Scientist: The target is protein FAM136A from Polarella glacialis: MDDVQKFTKLVEDLQSRVQVQMLPSEKKMAQCALDCYNVPTDYNAVHRCVEGCQNQMQQVAKRVSGEFESLQGSVQACQQSVIKRLEPKFENARSDPEAQKALTVEFENGARRCIKDAEPLLGEMEARVKNILR

The starting binder is a nanobody: QVQLQESGGGLVQAGGSLRLSCAASGSISSIITMGWYRQAPGKEREFVAGIDSDGNTDYADSVKGRFTISRDNDTVYLQMNSLKPEDTAVYYCAASPVDTLRNPWLYAYWGQGTQVTVSS

Folding the sequences together gives this model.
Amino acid sequence: MDDVQKFTKLVEDLQSRVQVQMLPSEKKMAQCALDCYNVPTDYNAVHRCVEGCQNQMQQVAKRVSGEFESLQGSVQACQQSVIKRLEPKFENARSDPEAQKALTVEFENGARRCIKDAEPLLGEMEARVKNILR
Amino acid sequence: QVQLQESGGGLVQAGGSLRLSCAASGSISSIITMGWYRQAPGKEREFVAGIDSDGNTDYADSVKGRFTISRDNDTVYLQMNSLKPEDTAVYYCAASPVDTLRNPWLYAYWGQGTQVTVSS
């Protein structure tokens, strides 16, 4: 089993679990919006009330998606550290296919290490998402 | 240091076409694979298309037959035909020193993105 494919599946599975965990918040938003129609027949007041409910849900969704964006940023920063050390070597190997293949392997090994270092972060990330969705 | 700059985004009616461009600059000898990802509001970033140094291409099922990726040296293009409202997203250019098309966790370089909006 490829380490990159494993990590991809772990993130996808976490995304799927988070989608289910968001359903109670979506239910709260729907109830919030429904309750807006219990007021007198002021069209603008009802729609402002509904917008407020939707905005609350949007803020929750933004905090949750921010966790996944932070994970991606952490892996990217680690990979940038690897590739910046290799860029001059790639330039020097411009006409040397064997050297290029070796450098590609070196980057891939570094990228896989970045991914392995990110795996432990998934549990803490899921805990933070549960707190956001409490 | 490598920089990727997207261009060509904008507003288009459903059924229309757009061509995205991404120019790579800097220490570009490390770029073997180039590709496109997109992210719609409230959704995760998803693979659109990739092209390796041998000219092999791959496409997400949702865009196959409508989008064409191509590459001219240090610039990658995405021709987007028969656009649908669900194609609305920020489109990101990506590049990698690894010869792999679909693995987002192996793309080392990412652009800032360009907005594509498809109206009904």
């Amino acid at each position: 089993m490829d380490d990159v494919q494993k990590f991809t599946k772990l993130v996808e599975d976490l995304q799927s679990r988070v989608q289910v965990q968001m359903l109670p918040s979506e239910k709260k938003m729907a109830q919030c919006a429904l309750d807006c129609y219990n007021v007198p027949t002021d069209y603008n007041a009802v729609h402002r009330c509904v917008e407020g409910c939707q905005n609350q849900m949007q803020q929750v969704a933004k905090r949750v998606s921010g966790e996944f964006e932070s994970l991606q940023g952490s892996v990217q920063a680690c990979q940038q550290s690897v590739i910046k050390r290799l860029e001059p070597k790639f330039e020097n190997a411009r006409s040397d296919p064997e050297a290029q293949k070796a450098l590609t392997v070196e980057f891939e090994n570094g990228a896989r290490r970045c991914i392995k270092d990110a795996e432990p972060l998934l549990g803490e990330m899921e805990a933070r998402v549960k707190n956001i969705l409490r | 240091q490598v920089q990727l700059q997207e261009s060509g985004g904008g507003l288009v009616q459903a059924g229309g076409s757009l061509r995205l461009s991404c120019a790579a600059s800097g220490s570009i000898s490390s770029i073997i694979t180039m590709g496109w990802y997109r992210q719609a509001p409230g959704k995760e970033r998803e693979f659109v298309a990739g092209i390796d140094s041998d000219g092999n291409t791959d496409y997400a099922d949702s865009v196959k037959g409508r989008f064409t990726i191509s590459r001219d040296n240090d610039t990658v293009y995405l021709q987007m035909n028969s656009l649908k409202p669900e194609d609305t997203a920020v489109y990101y250019c990506a590049a990698s020193p690894v010869d792999t098309l679909r693995n987002p966790w192996l793309y080392a370089y990412w652009g800032q993105g360009t907005q594509v909006t498809v109206s009904s």

How does it sit on the target?

Colleague: Every structure and outcome here is a computed prediction, not a measurement. Residues are numbered sequentially, without an antibody scheme. The nanobody lies against the target's helices. In CDR3, Trp105 nestles among target residues including Phe7, Val75 and Ile115, while Pro97, Val98 and Ala108 gather around target Phe107. Binder Tyr109 rests on target Ile83 and hydrogen-bonds to Glu87. In CDR1, the backbones of Ile28 and Ser29, along with the Ser29 hydroxyl, hydrogen-bond to target Glu91. This design is the reference until a mutant scores above it.

Scientist: What happens with arginine in place of Ser30 and leucine in place of Val98?

Colleague: The pair is predicted to be deleterious. Leu98 keeps valine's contacts with target Phe107 and Glu108, but Arg30 leaves target Phe90 and only grazes Gln100. CDR1 also loses its hydrogen bonds to target Glu91.

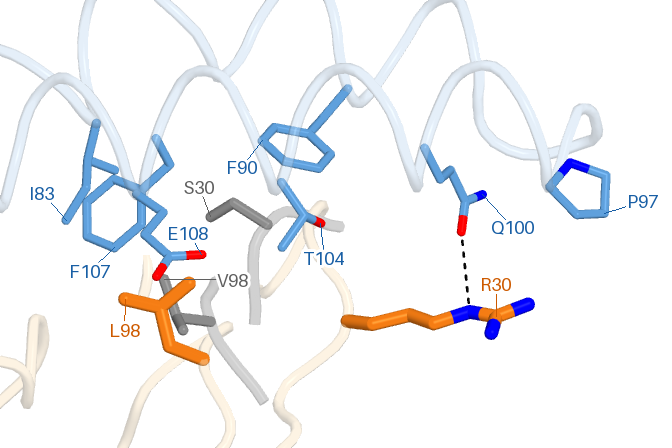
Arg30 and Leu98 near target Phe90, Gln100 and Phe107, with old side chains gray, new ones orange and target residues blue. Dashes in these pictures mark polar contacts in a single prediction; the discussion ignores those that don't recur across predictions.

Scientist: And asparagine in place of Ser27, with methionine in place of Tyr109?

Colleague: That mutant scores below the reference. Asn27 still meets target Glu87 but no longer Glu91. Met109 has no hydroxyl to bond with target Glu87 and scarcely reaches Ile83. Either change could be responsible.

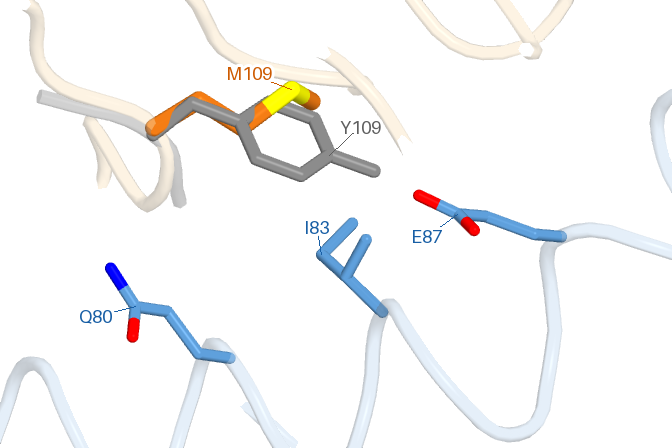
Methionine in place of Tyr109, beside target Gln80, Ile83 and Glu87.

Scientist: What about leucine in place of Ala108 and valine in place of Tyr109?

Colleague: This is expected to be a far weaker binder. The original residues both lie against target Ile83 and hydrogen-bond to Gln80 and Glu87, respectively. The mutant cannot be placed reliably, so there are no new contacts to explain the drop.

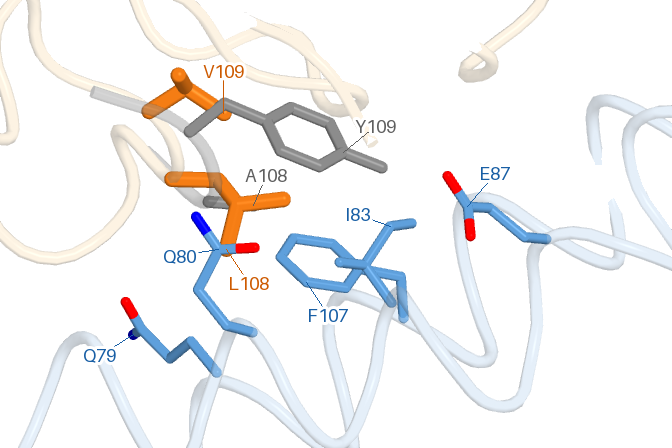
Leu108 and Val109, with target Gln80, Ile83, Glu87 and Phe107.

Scientist: How does leucine in place of Val98 fare alone?

Colleague: It is expected to hurt. Leucine touches the same target residues, Phe107 and Glu108, yet CDR1 loses its backbone bonds to target Glu91. The longer side chain may nudge the binder out of position.

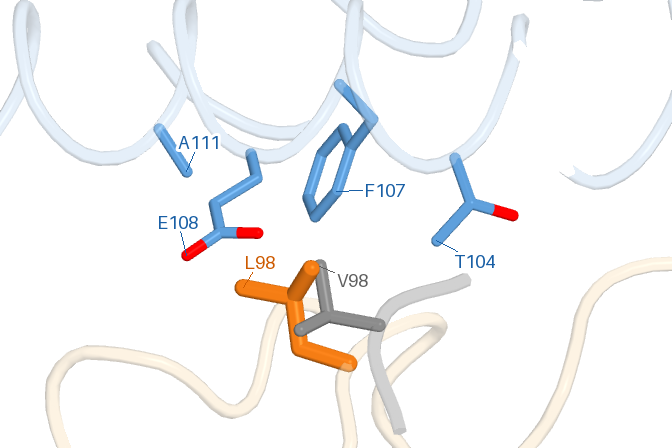
Leucine in place of Val98, beside target Phe107 and Glu108.

Scientist: Suppose we have tryptophan in place of Ser30 and glutamine in place of Tyr109?

Colleague: The combination is predicted to be neutral, so the reference stays. Where serine touches only target Phe90, Trp30 also covers Ile83 and bonds to Glu87. Gln109 gives up those two partners and bonds to target Gln80. Tryptophan may be filling in for the missing tyrosine, although CDR1's backbone bonds to target Glu91 are lost.

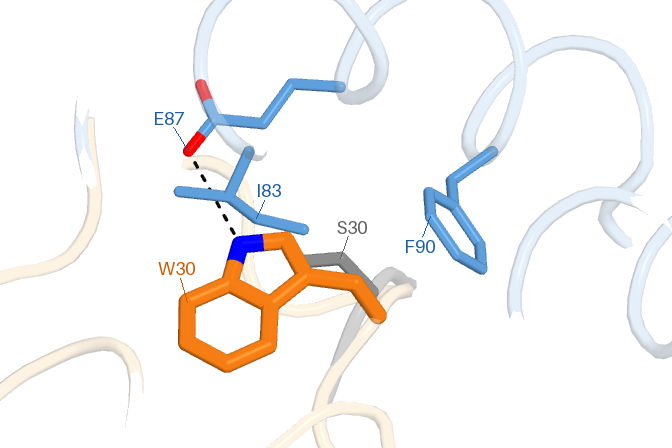
Tryptophan in place of Ser30, with target Ile83, Glu87 and Phe90.

Scientist: What of threonine in place of Ser96, plus glutamine in place of Ala108?

Colleague: Together they score below the reference. Ser96 has no steady contact, and threonine merely brushes target Phe107. Gln108 touches more of the target than alanine does but loses the backbone bond to Gln80, which may matter more.

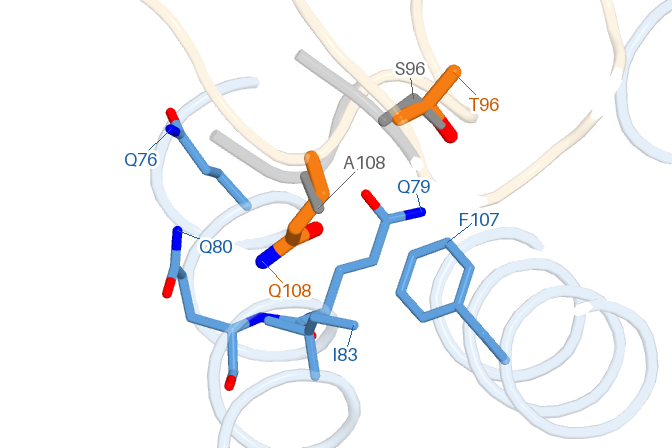
Thr96 and Gln108, near target Gln79, Gln80, Ile83 and Phe107.

Scientist: And tyrosine in place of Ser27?

Colleague: That is predicted to be deleterious. Serine lies against target Glu87 and Glu91, whereas tyrosine keeps only Glu91, and binder Ile28 and Ser29 each lose a bond to that glutamate. The ring may be too bulky for the loop to sit as before.

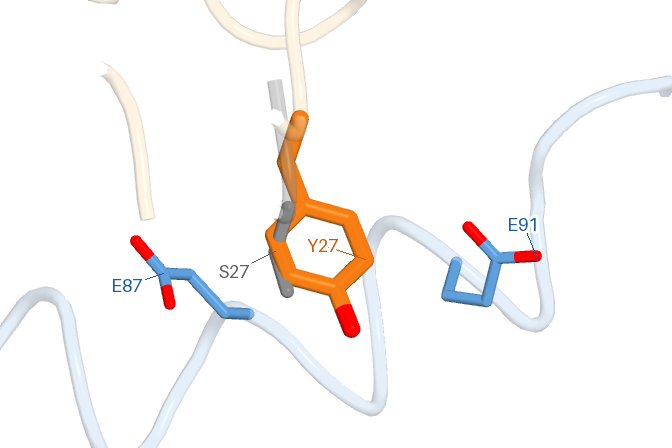
Tyrosine in place of Ser27, beside target Glu87 and Glu91.

Scientist: How about proline in place of Leu106 and lysine in place of Tyr109?

Colleague: They are expected to hurt badly. The changes remove a leucine that touches target Val4 and the ring that rests on target Ile83 and Glu87. Proline might also distort CDR3, but no dependable bound arrangement emerges, so the cause is uncertain.

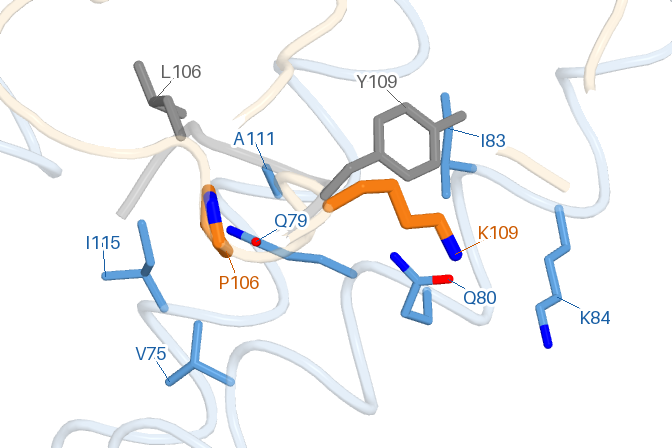
Pro106 and Lys109, overlaid on the reference pose, with target Gln79, Gln80 and Ile83.

Scientist: What comes of aspartate in place of Ser29 and phenylalanine in place of Tyr109?

Colleague: A weaker binder is expected. Asp29 forms a salt bridge with target Arg94 but abandons Phe90 and Glu91. Phe109 stays on target Ile83 yet lacks the hydroxyl for Glu87. The new charge pair apparently cannot cover those losses.

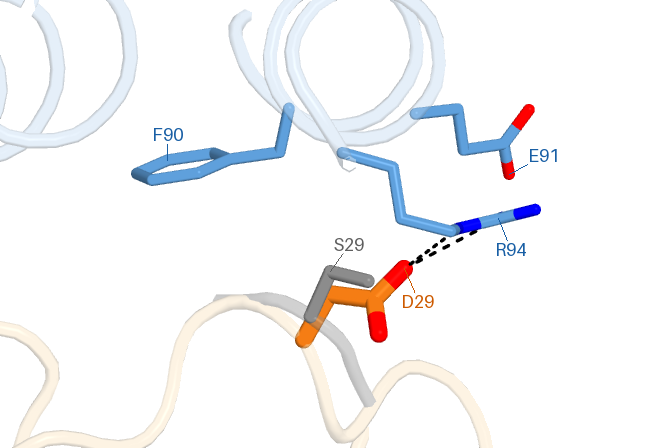
Aspartate in place of Ser29, with target Phe90, Glu91 and Arg94.

Scientist: And phenylalanine in place of Ile28, with lysine in place of Pro97?

Colleague: This mutant scores below the reference. Phe28 makes only glancing contacts, without isoleucine's backbone bond to target Glu91. Lys97 retains target Ile83 and Phe107 but loses Phe90 and the backbone bond to Thr104. Both loops give something up, so neither change can be singled out.

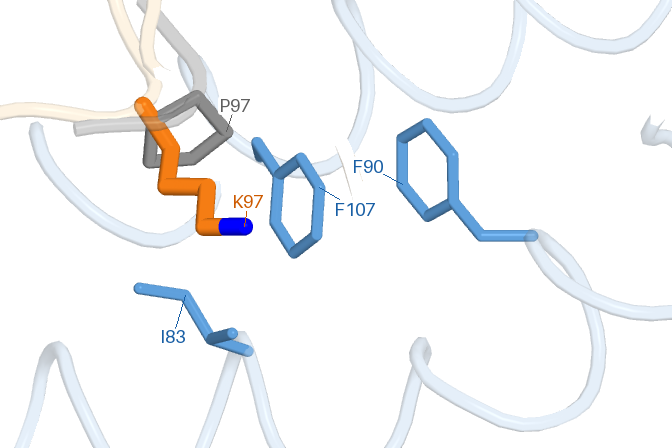
Lysine in place of Pro97, near target Ile83, Phe90 and Phe107.

Scientist: What does glycine in place of Ser30 do?

Colleague: It is predicted to be deleterious. The contact with target Phe90 disappears, as do the backbone bonds from binder Gln1 to target Glu87 and from binder Ile28 to target Glu91. Glycine may leave CDR1 too flexible.

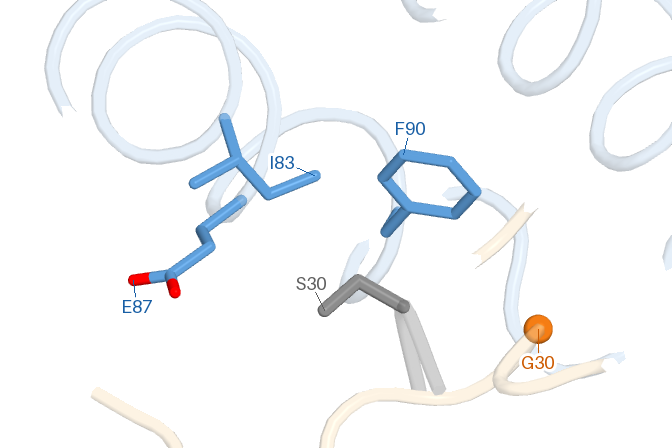
Glycine in place of Ser30, with target Ile83, Glu87 and Phe90.

Scientist: What about proline in place of Ser27 and lysine in place of Leu106?

Colleague: The pair is predicted to be neutral and is not carried forward. Pro27 preserves serine's contacts with target Glu87 and Glu91. Lys106 still touches target Val4 and adds a salt bridge to Asp2. Losses elsewhere, including binder Gln1's bond to target Glu87, may offset that gain.

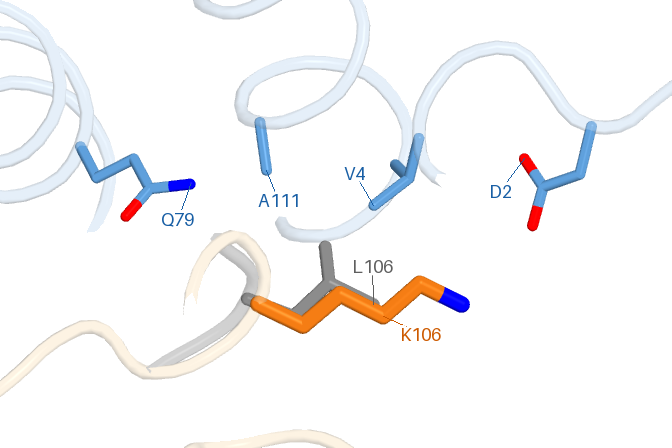
Lysine in place of Leu106, beside target Asp2 and Val4.

Scientist: And asparagine in place of Ser30?

Colleague: That is expected to hurt. Asparagine keeps the contact with target Phe90, but its neighbours slip: binder Ser27 leaves target Glu87, Ser29 leaves Phe90, and Ile28 loses its bond to Glu91. Serine seems to suit the shape of this loop.

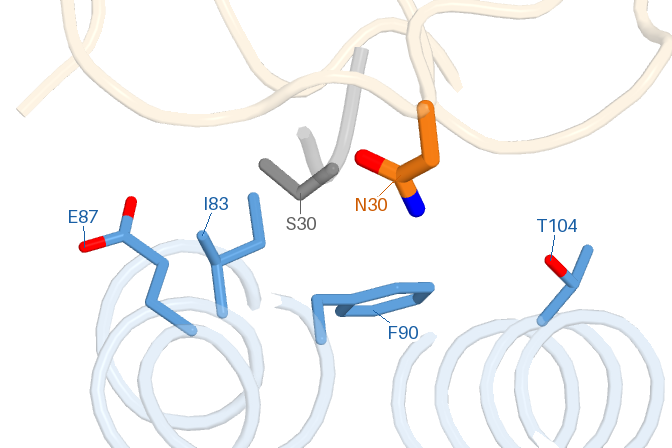
Asparagine in place of Ser30, near target Glu87, Phe90 and Thr104.

Scientist: How about tyrosine in place of Trp105 and proline in place of Ala108?

Colleague: This mutant scores above the reference and replaces it. The smaller Tyr105 touches fewer target residues but keeps Phe7, Val75, Ile115 and the backbone bond to Gln79. Pro108 retains alanine's contacts, including the backbone bond to target Gln80, and adds Gln79. The framework also engages, with binder Gln39 reaching target Ser65 and Glu69, and binder Pro41 meeting target Ala61. A smaller ring and a stiffer loop may let the nanobody settle closer, though the credit belongs to the pair.

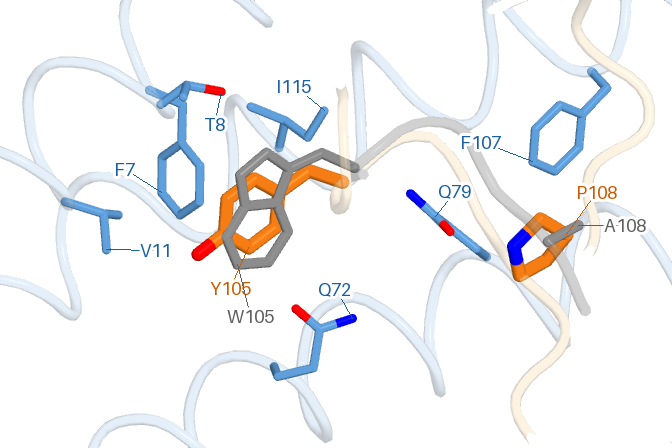
Tyr105 and Pro108, with target Phe7, Gln79, Phe107 and Ile115.

Scientist: On that reference, what does aspartate in place of Asn103 do?

Colleague: It is predicted to be beneficial, and this mutant becomes the reference. Both residues simply rest on target Val4, so the contacts do not explain the gain. A negative charge might suit the start of the target's first helix.

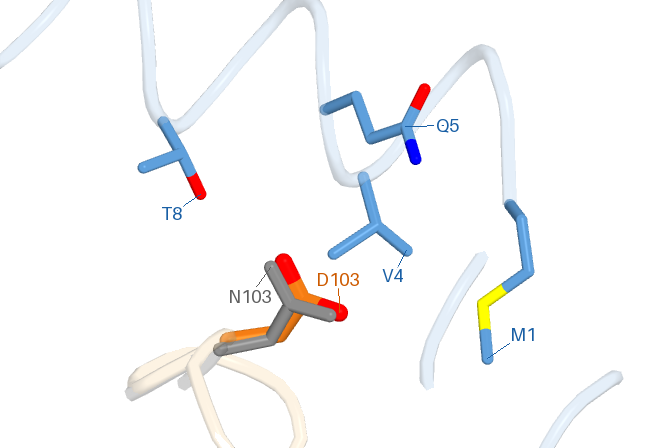
Aspartate in place of Asn103, near target Met1, Val4, Gln5 and Thr8.

Scientist: And arginine in place of Ser30, added to those changes?

Colleague: It is expected to hurt, so serine stays. Arg30 trades target Phe90 for a hydrogen bond to Thr104, and CDR1 loses its backbone bonds to target Glu91. The long side chain may pull the loop away.

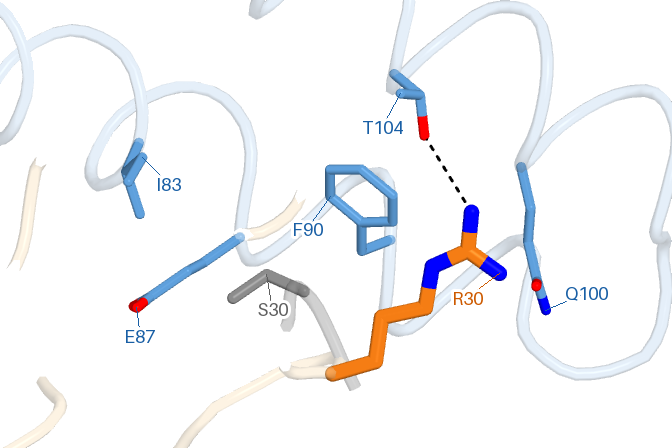
Arginine in place of Ser30, with target Phe90, Gln100 and Thr104.

Scientist: Which design is best overall?

Colleague: The one carrying Asp103, Tyr105 and Pro108: QVQLQESGGGLVQAGGSLRLSCAASGSISSIITMGWYRQAPGKEREFVAGIDSDGNTDYADSVKGRFTISRDNDTVYLQMNSLKPEDTAVYYCAASPVDTLRDPYLYPYWGQGTQVTVSS

It is expected to be a much stronger binder than the start. Its confidently modelled interface includes a salt bridge from framework Arg45 to target Glu69.

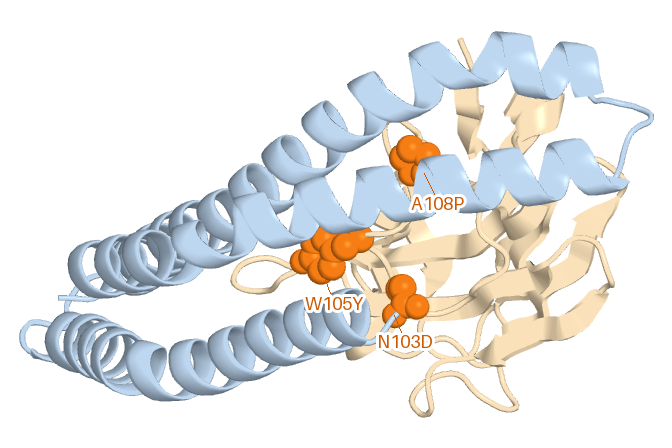
The final complex, with the target pale blue, the binder pale orange and the changed side chains as orange spheres.

Scientist: So what does this target want from a binder?

Colleague: The predictions favor a CDR3 that fits its hydrophobic patches closely. That means tyrosine at 105 against target Phe7, Val75 and Ile115, paired with proline at 108, plus compact Pro97 and Val98 against target Phe107 and aspartate at 103. Binder Tyr109 supplies both a ring for target Ile83 and a hydroxyl for Glu87, though it is only ever replaced alongside another change. In CDR1, they favor serines at 27, 29 and 30, with the loop hydrogen-bonded to target Glu91.

They disfavor tyrosine at 27, leucine at 98, and glycine, asparagine or arginine at 30. Leucine or glutamine at 108 is suspect too, on the evidence of paired changes. Avoid gaining a new contact at the cost of existing backbone hydrogen bonds, a trade that is at best predicted to be neutral here.